# Nanobody design against a Chloroflexota DUF971 protein

The target is a DUF971 domain-containing protein from a Chloroflexota bacterium.

Target sequence: MMKHYPLKVQVDYPRKILVIDWDDGHHSEYPFRYLRELCPCASCTKDREEKRPKILLDVAFRLDGIAQVGNYALNLIWGDGHAHGIYNWDYLREICPCPECTARREAQAAAEPSSDAR

Starting nanobody sequence: QVQLVESGGGLVQAGGSLRLSCAASESIPSINSVGWFRQAPGPEREFVATIDLLFGNTYYRNSVKGRFTISRDNAKNTVYLQMNNMKPEDTAVYYCAASNYWIAFRERLYDYWGQGTQVTVSS

Computed backbone of the complex, before any changes:
């Protein structure tokens, strides 16, 4: 079971964000570029872990569609054809870029000082 | 299997209104959005509007926002496009389309298409 479930998911295309209202009252706004840069597919994850330089054209950050995956995730369809990422609800909640969630992640990182040691 | 049928097209004066209807011949399992596209002079059908069938969110091409309204009548299994303040550049064949994607902004993401209905806006 996911810890959080969305009550509403929508796209605000003029602002280029995905918007989720969660069952605990939390509100998340995700820029398209942020979601693409944090795509959780195996290839994108490996590229980030290995710090491989990536040159993506603007079309790669255009959100063309969304599929629902069961009742636990979204699949985001990008303008360059990339569609391998499965963004489950726990992942989306973890990466929420709001100030509260950012502060939580920064506090967690500070409690793990060996991350800078590689 | 599934047929989408458009109706409501025709000739209208600039500034006038038309309402297009899109009905499915039967329930469509696995369809999560319905949209309208139009074929004007140019290489591909252009996105006009879509409605997701799960949350009811609506999305519009920027040039029609505020003038066109997409809506759904669940009792009749019908989706409408209300087109107000029409302009000559709205002249096109309008197509209803259905997608298994929850949200889809591009022609390639729609699997079911109607035959199209002509809309002509005279000045």
């Amino acid at each position: 079971m996911m810890k959080h479930y969305p009550l509403k998911v929508q796209v605000d295309y003029p602002r280029k964000i995905l918007v989720i209202d969660w069952d605990d009252g939390h509100h998340s706004e995700y820029p398209f570029r942020y979601l693409r840069e944090l795509c959780p597919c195996a290839s994108c994850t490996k590229d980030r872990e290995e710090k491989r330089p990536k040159i993506l054209l603007d079309v790669a950050f255009r959100l063309d569609g969304i599929a629902q995956v069961g009742n636990y995730a979204l699949n985001l369809i990008w303008g360059d054809g990339h569609a391998h990422g499965i963004y489950n609800w726990d992942y989306l909640r973890e990466i929420c870029p709001c100030p509260e969630c950012t502060a939580r992640r920064e506090a967690q990182a500070a409690a793990e000082p060996s991350s800078d040691a590689r | 299997q599934v047929q989408l049928v458009e109706s409501g097209g025709g000739l209208v004066q600039a500034g006038g209104s038309l309402r297009l209807s899109c009905a499915a011949s039967e329930s469509i399992p696995s369809i999560n959005s319905v949209g309208w596209f139009r074929q004007a002079p140019g290489p591909e059908r252009e996105f006009v509007a879509t409605i997701d069938l799960l949350f009811g969110n609506t999305y519009y091409r920027n040039s029609v926002k505020g003038r066109f309204t997409i809506s759904r009548d669940n009792a009749k299994n019908t989706v409408y496009l209300q087109m107000n303040n029409m302009k000559p550049e709205d002249t096109a064949v309008y197509y209803c389309a259905a997608s298994n994607y929850w949200i889809a902004f591009r022609e390639r993401l729609y699997d079911y298409w109607g035959q199209g209905t002509q809309v002509t806006v005279s000045s």

Every structure and effect reported here comes from computational prediction rather than measurement.

## CDR2 and CDR3 along the target's strands

With Phe55→Leu + Phe105→Arg in the binder (numbered sequentially, not by an antibody scheme), the starting sequence is predicted to remain by far the better binder. In that parent sequence, Phe55 rests against target Lys8 and Val9, while Phe105 contacts target Val11, Tyr13 and Asp64. The variant has no reliable pose, so neither swap can be singled out.

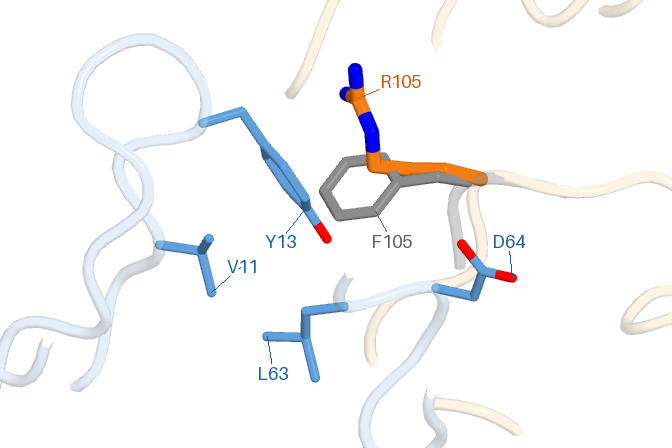
Phe105→Arg, with the old side chain in gray, the new one in orange, and target Val11, Tyr13, Leu63 and Asp64 in blue. Throughout, dashed lines are the polar contacts of just the one model drawn; the text counts only contacts that most of the models share.

Trp102→Leu + Asp111→Ala leaves the binder's predicted hold on the target tighter, and both swaps enter the parent sequence. Leu102 in CDR3 keeps the backbone hydrogen bond with target Ile66 but gives up tryptophan's packing against target Val9, Ile66 and Leu74. Position 111 has no lasting target contact either way. The contacts do not explain the gain.

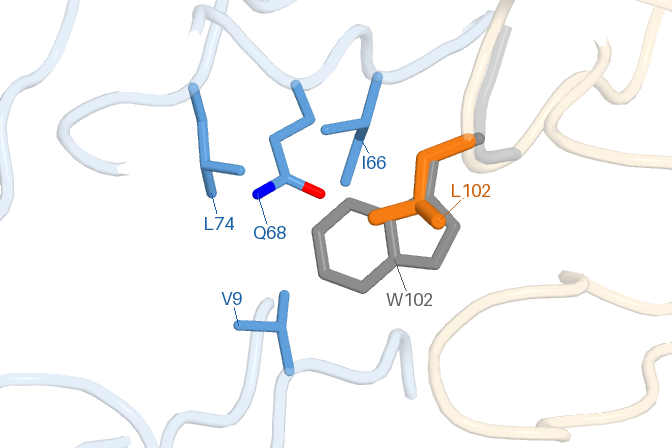
Trp102→Leu beside target Val9, Ile66, Gln68 and Leu74.

By the model's reckoning, the Phe55→Leu + Tyr59→Trp variant is a far weaker binder than the parent sequence. Tyr59 lies against target Val11 and hydrogen-bonds to its backbone, just along the strand from where Phe55 sits. Altering both CDR2 contacts may unseat the loop, but the variant cannot be placed with confidence.

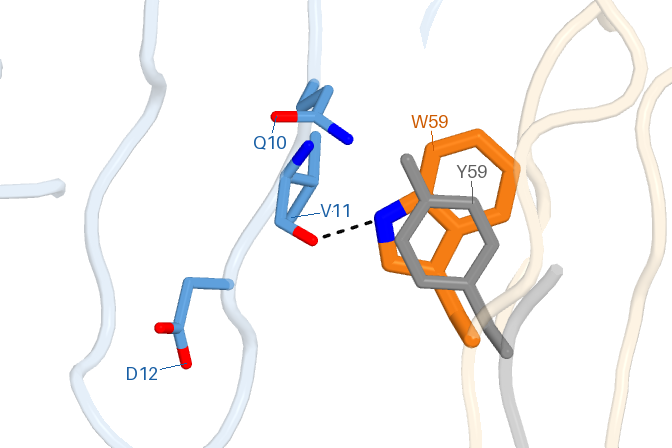
Tyr59→Trp near target Gln10, Val11 and Asp12.

If Asp52→Pro + Tyr59→Phe goes ahead, the parent sequence is expected to stay well in front as a binder. Proline loses Asp52's glancing contact with target Val9. Phe59 lies against target Gln10 and Val11 but lacks the hydroxyl needed to bond to the Val11 backbone. Binder Phe55 also leaves target Lys8, and binder Asn57 loses its bond to the target Val9 backbone, suggesting a wider shift in CDR2.

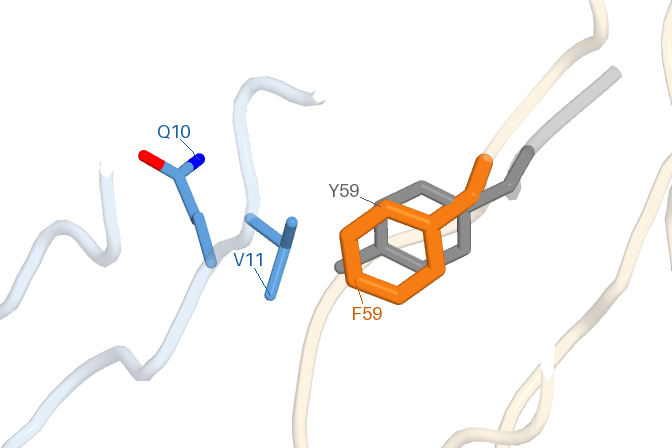
Tyr59→Phe with target Gln10 and Val11.

## CDR3 around target Asp64 and Ile66

Leu102→Phe + Leu109→Tyr makes the modelled grip much looser than that of the parent sequence. Both rings add contacts: Phe102 reaches target Val9, Ile66, Ala67, Gln68 and Leu74, and Tyr109 touches target Ile77 as well as Asp64. However, binder Phe105 loses target Val11, and binder Arg106 loses its packing with target Arg62 and its salt bridge to Asp64. The added bulk may displace more useful CDR3 contacts.

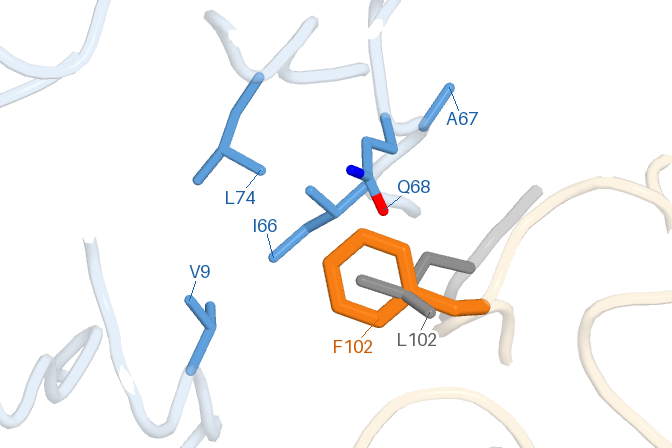
Leu102→Phe among target Val9, Ile66, Ala67, Gln68 and Leu74.

The Leu54→Asp + Arg106→Asp variant is computed to bind far more weakly than the parent sequence. Position 54 only grazes target Gln68 in either form. At 106, the salt bridge with target Asp64 gives way to two neighboring negative charges, and binder Arg108 loses its hydrogen bond to the target Trp78 backbone. Charge repulsion is a plausible cause.

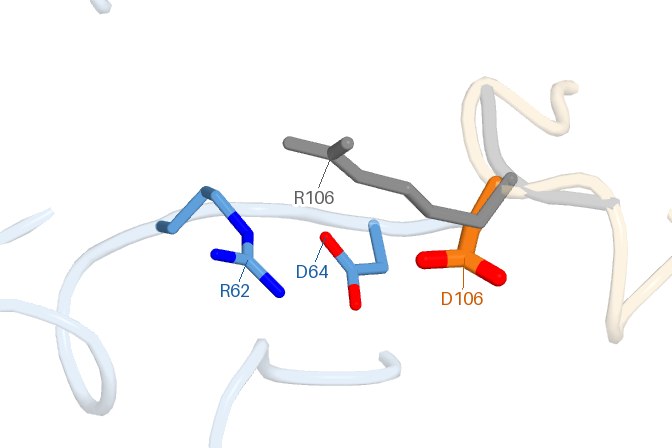
Arg106→Asp next to target Arg62 and Asp64.

With Leu54→Gln + Ile103→Leu, the prediction is that the parent sequence remains much the better binder. Gln54 turns a faint contact with target Gln68 into a hydrogen bond. Leu103 preserves isoleucine's packing and backbone bond with target Ile66 and also reaches target Val11. These apparent gains leave the drop unexplained.

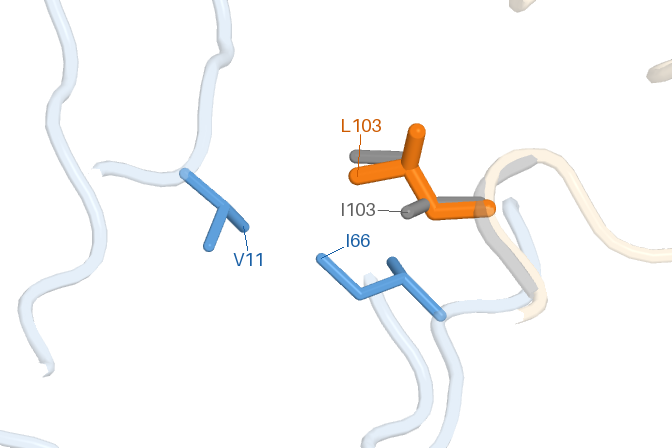
Ile103→Leu with target Val11 and Ile66.

## The strand from target Lys8 to Val11, and the adjoining surface

Tyr59→Phe + Leu102→Met leaves the predicted hold far looser than in the parent sequence. Met102 keeps the backbone bond with target Ile66 and adds packing there. Phe59 still touches target Val11 but cannot hydrogen-bond to it. Both Phe59 variants fare badly, which suggests that the tyrosine hydroxyl matters, although neither isolates it.

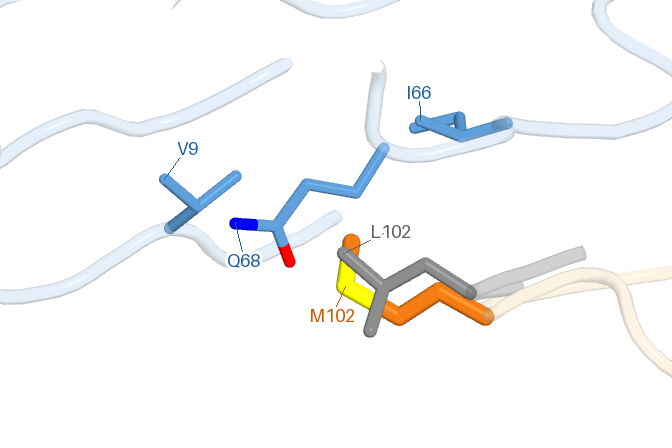
Leu102→Met beside target Val9, Ile66 and Gln68.

As modelled, the Asn57→Asp + Arg108→Lys variant is a much weaker binder than the parent sequence. Position 57 trades its bond to the target Val9 backbone for a salt bridge with target Lys8 and a hydrogen bond to Gln10. Arg108 forms a salt bridge with target Asp64 and bonds to the Trp78 backbone, whereas Lys108 makes no steady contact. This is the likelier cost, since lysine keeps the charge but lacks arginine's broad array of hydrogen-bond donors.

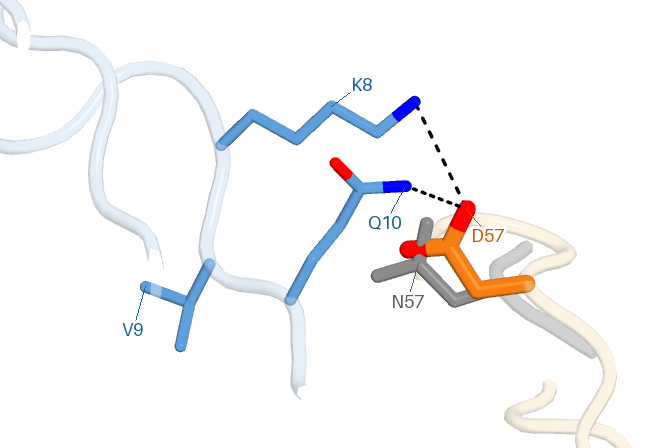
Asn57→Asp with target Lys8, Val9 and Gln10.

If Asn57→Asp + Ala104→His is applied, the parent sequence is predicted to bind better by a wide margin. Ala104 only brushes target Asp64 and Gly65, but it sits between binder residues that pair with the target's backbone, where histidine may not fit. The variant yields no trustworthy pose, so this remains a guess.

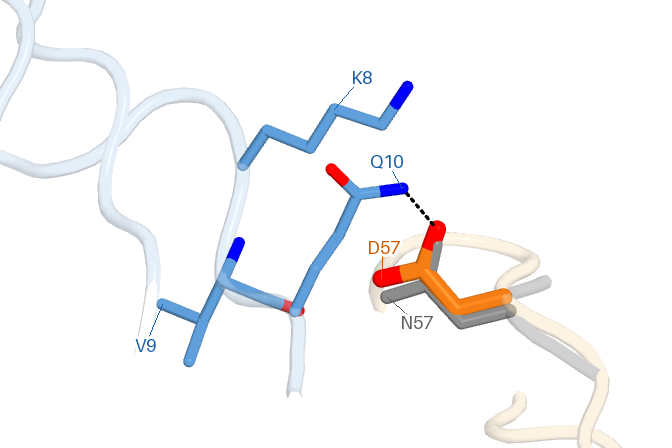
Asn57→Asp alongside target Lys8, Val9 and Gln10.

Tyr59→Leu + Tyr101→Arg greatly loosens the expected hold relative to the parent sequence. Leucine cannot supply Tyr59's side-chain hydrogen bond to target Val11, and arginine puts a charge where Tyr101 covers nonpolar target Ile66, Ala67 and Ile77. Either could be costly, but the modelled complex is too uncertain to show new contacts.

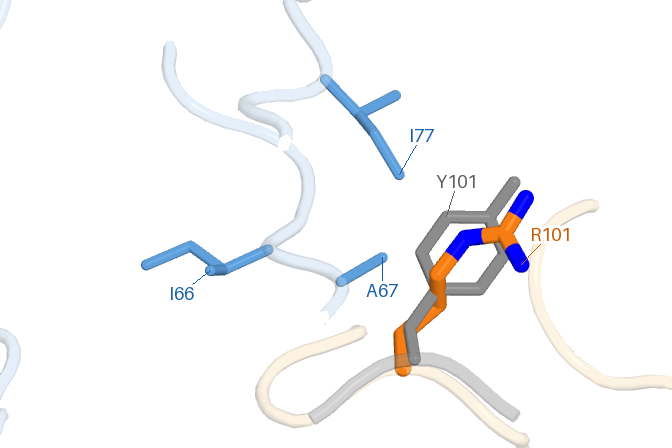
Tyr101→Arg near target Ile66, Ala67 and Ile77.

By the model's reckoning, the Asn32→Ser + Phe55→Gln variant is a stronger binder, and it becomes the parent sequence. Gln55 gives up phenylalanine's contact with target Lys8 but stays against Val9 and adds a hydrogen bond to its backbone. An amide plausibly suits this strand's available backbone groups. Position 32 in CDR1 has no steady target contact before or after, though it could contribute indirectly.

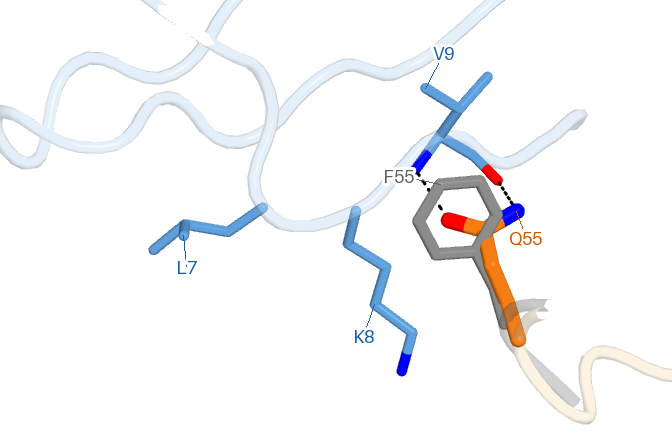
Phe55→Gln beside target Leu7, Lys8 and Val9.

With Tyr59→Trp + Tyr101→Arg, the new parent sequence is expected to remain the far better binder. Trp59 retains tyrosine's packing and hydrogen bond at target Val11. Arg101 keeps target Ile77 but loses Ile66 and Ala67, so this nonpolar patch may prefer a ring. The disturbance extends further: binder Gln55 lets go of target Val9, and binder Arg108 no longer packs against target Asp64.

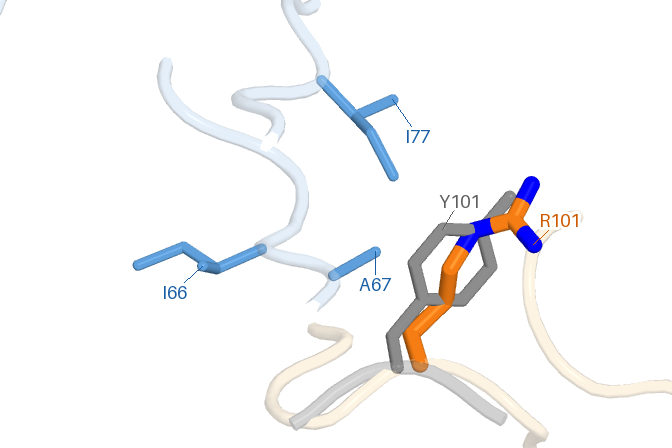
Tyr101→Arg with target Ile66, Ala67 and Ile77.

## Polar contacts around target Lys8 and Asp64

Gln55→Asp + Arg106→Asn leaves the computed grip much looser than that of the parent sequence. The shorter Asp55 loses both the packing and the hydrogen bond at target Val9. Asn106 still touches target Asp64, but forms no salt bridge and no longer reaches Arg62. Losses in either loop could account for the decline.

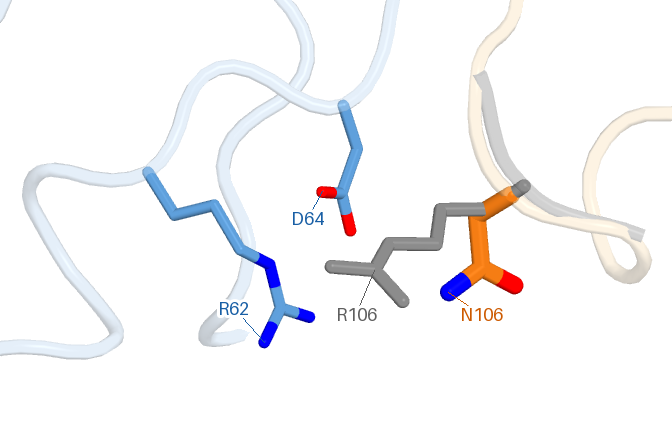
Arg106→Asn next to target Arg62 and Asp64.

The Ile31→Asn + Asn57→Asp variant is predicted to bind more strongly than the parent sequence, and both swaps are kept. Asn31 in CDR1 lightly touches target Gln68, where isoleucine has no steady contact. Asp57 again exchanges the target Val9 backbone bond for a salt bridge with Lys8 and a hydrogen bond to Gln10. Binder Gln55 gains packing and a backbone hydrogen bond with target Lys8, while binder Arg106 loses its packing with target Arg62 and its Asp64 salt bridge. The network around Lys8 may outweigh those losses, and the earlier Asp57 variants probably suffer from their partner swaps, though the parent sequence also differs.

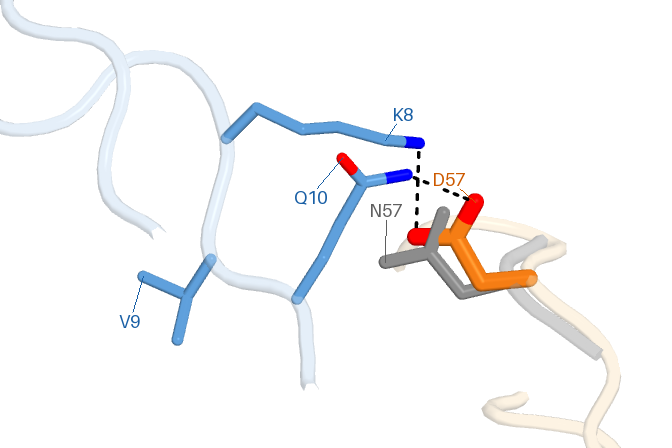
Asn57→Asp near target Lys8, Val9 and Gln10.

## The whole interface

The best design carries Ile31→Asn + Asn32→Ser + Phe55→Gln + Asn57→Asp + Trp102→Leu + Asp111→Ala. It has a confidently modelled interface and is predicted to bind far better than the starting nanobody.

Final sequence: QVQLVESGGGLVQAGGSLRLSCAASESIPSNSSVGWFRQAPGPEREFVATIDLLQGDTYYRNSVKGRFTISRDNAKNTVYLQMNNMKPEDTAVYYCAASNYLIAFRERLYAYWGQGTQVTVSS

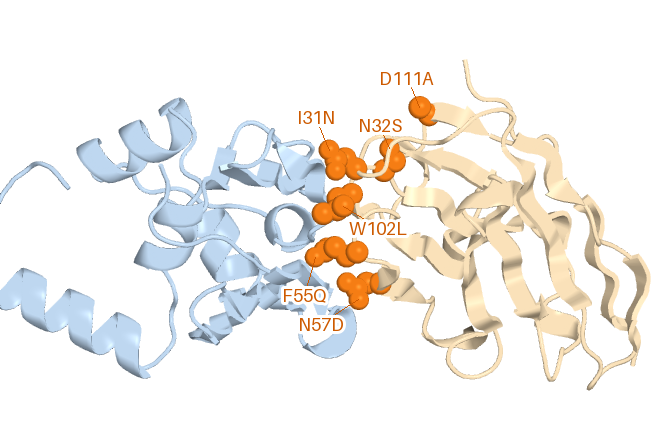
The final complex, with the target in pale blue, the binder in pale orange and side chains that differ from the start as orange spheres.

In CDR2, the predictions favor polar partners for the target strand from Lys8 to Val11: glutamine at 55 for the Val9 backbone, aspartate at 57 for Lys8 and Gln10, and tyrosine at 59 for Val11.

In CDR3, they favor backbone pairing of Leu102 and Ile103 with target Ile66, and of Phe105 with target Asp64. The rings of Tyr101 and Phe105 cover nonpolar patches, Ala104 stays small, and Arg106, Arg108 and Leu109 gather around target Asp64, with Arg108 supplying the salt bridge.

Because all swaps come in pairs, each preference is an inference. The predictions argue against removing the hydroxyl at binder position 59, placing arginine at 101 or 105, aspartate at 55 or 106, or lysine at 108, and enlarging 102 and 109 together. Extra contacts alone are a poor guide to better predicted binding.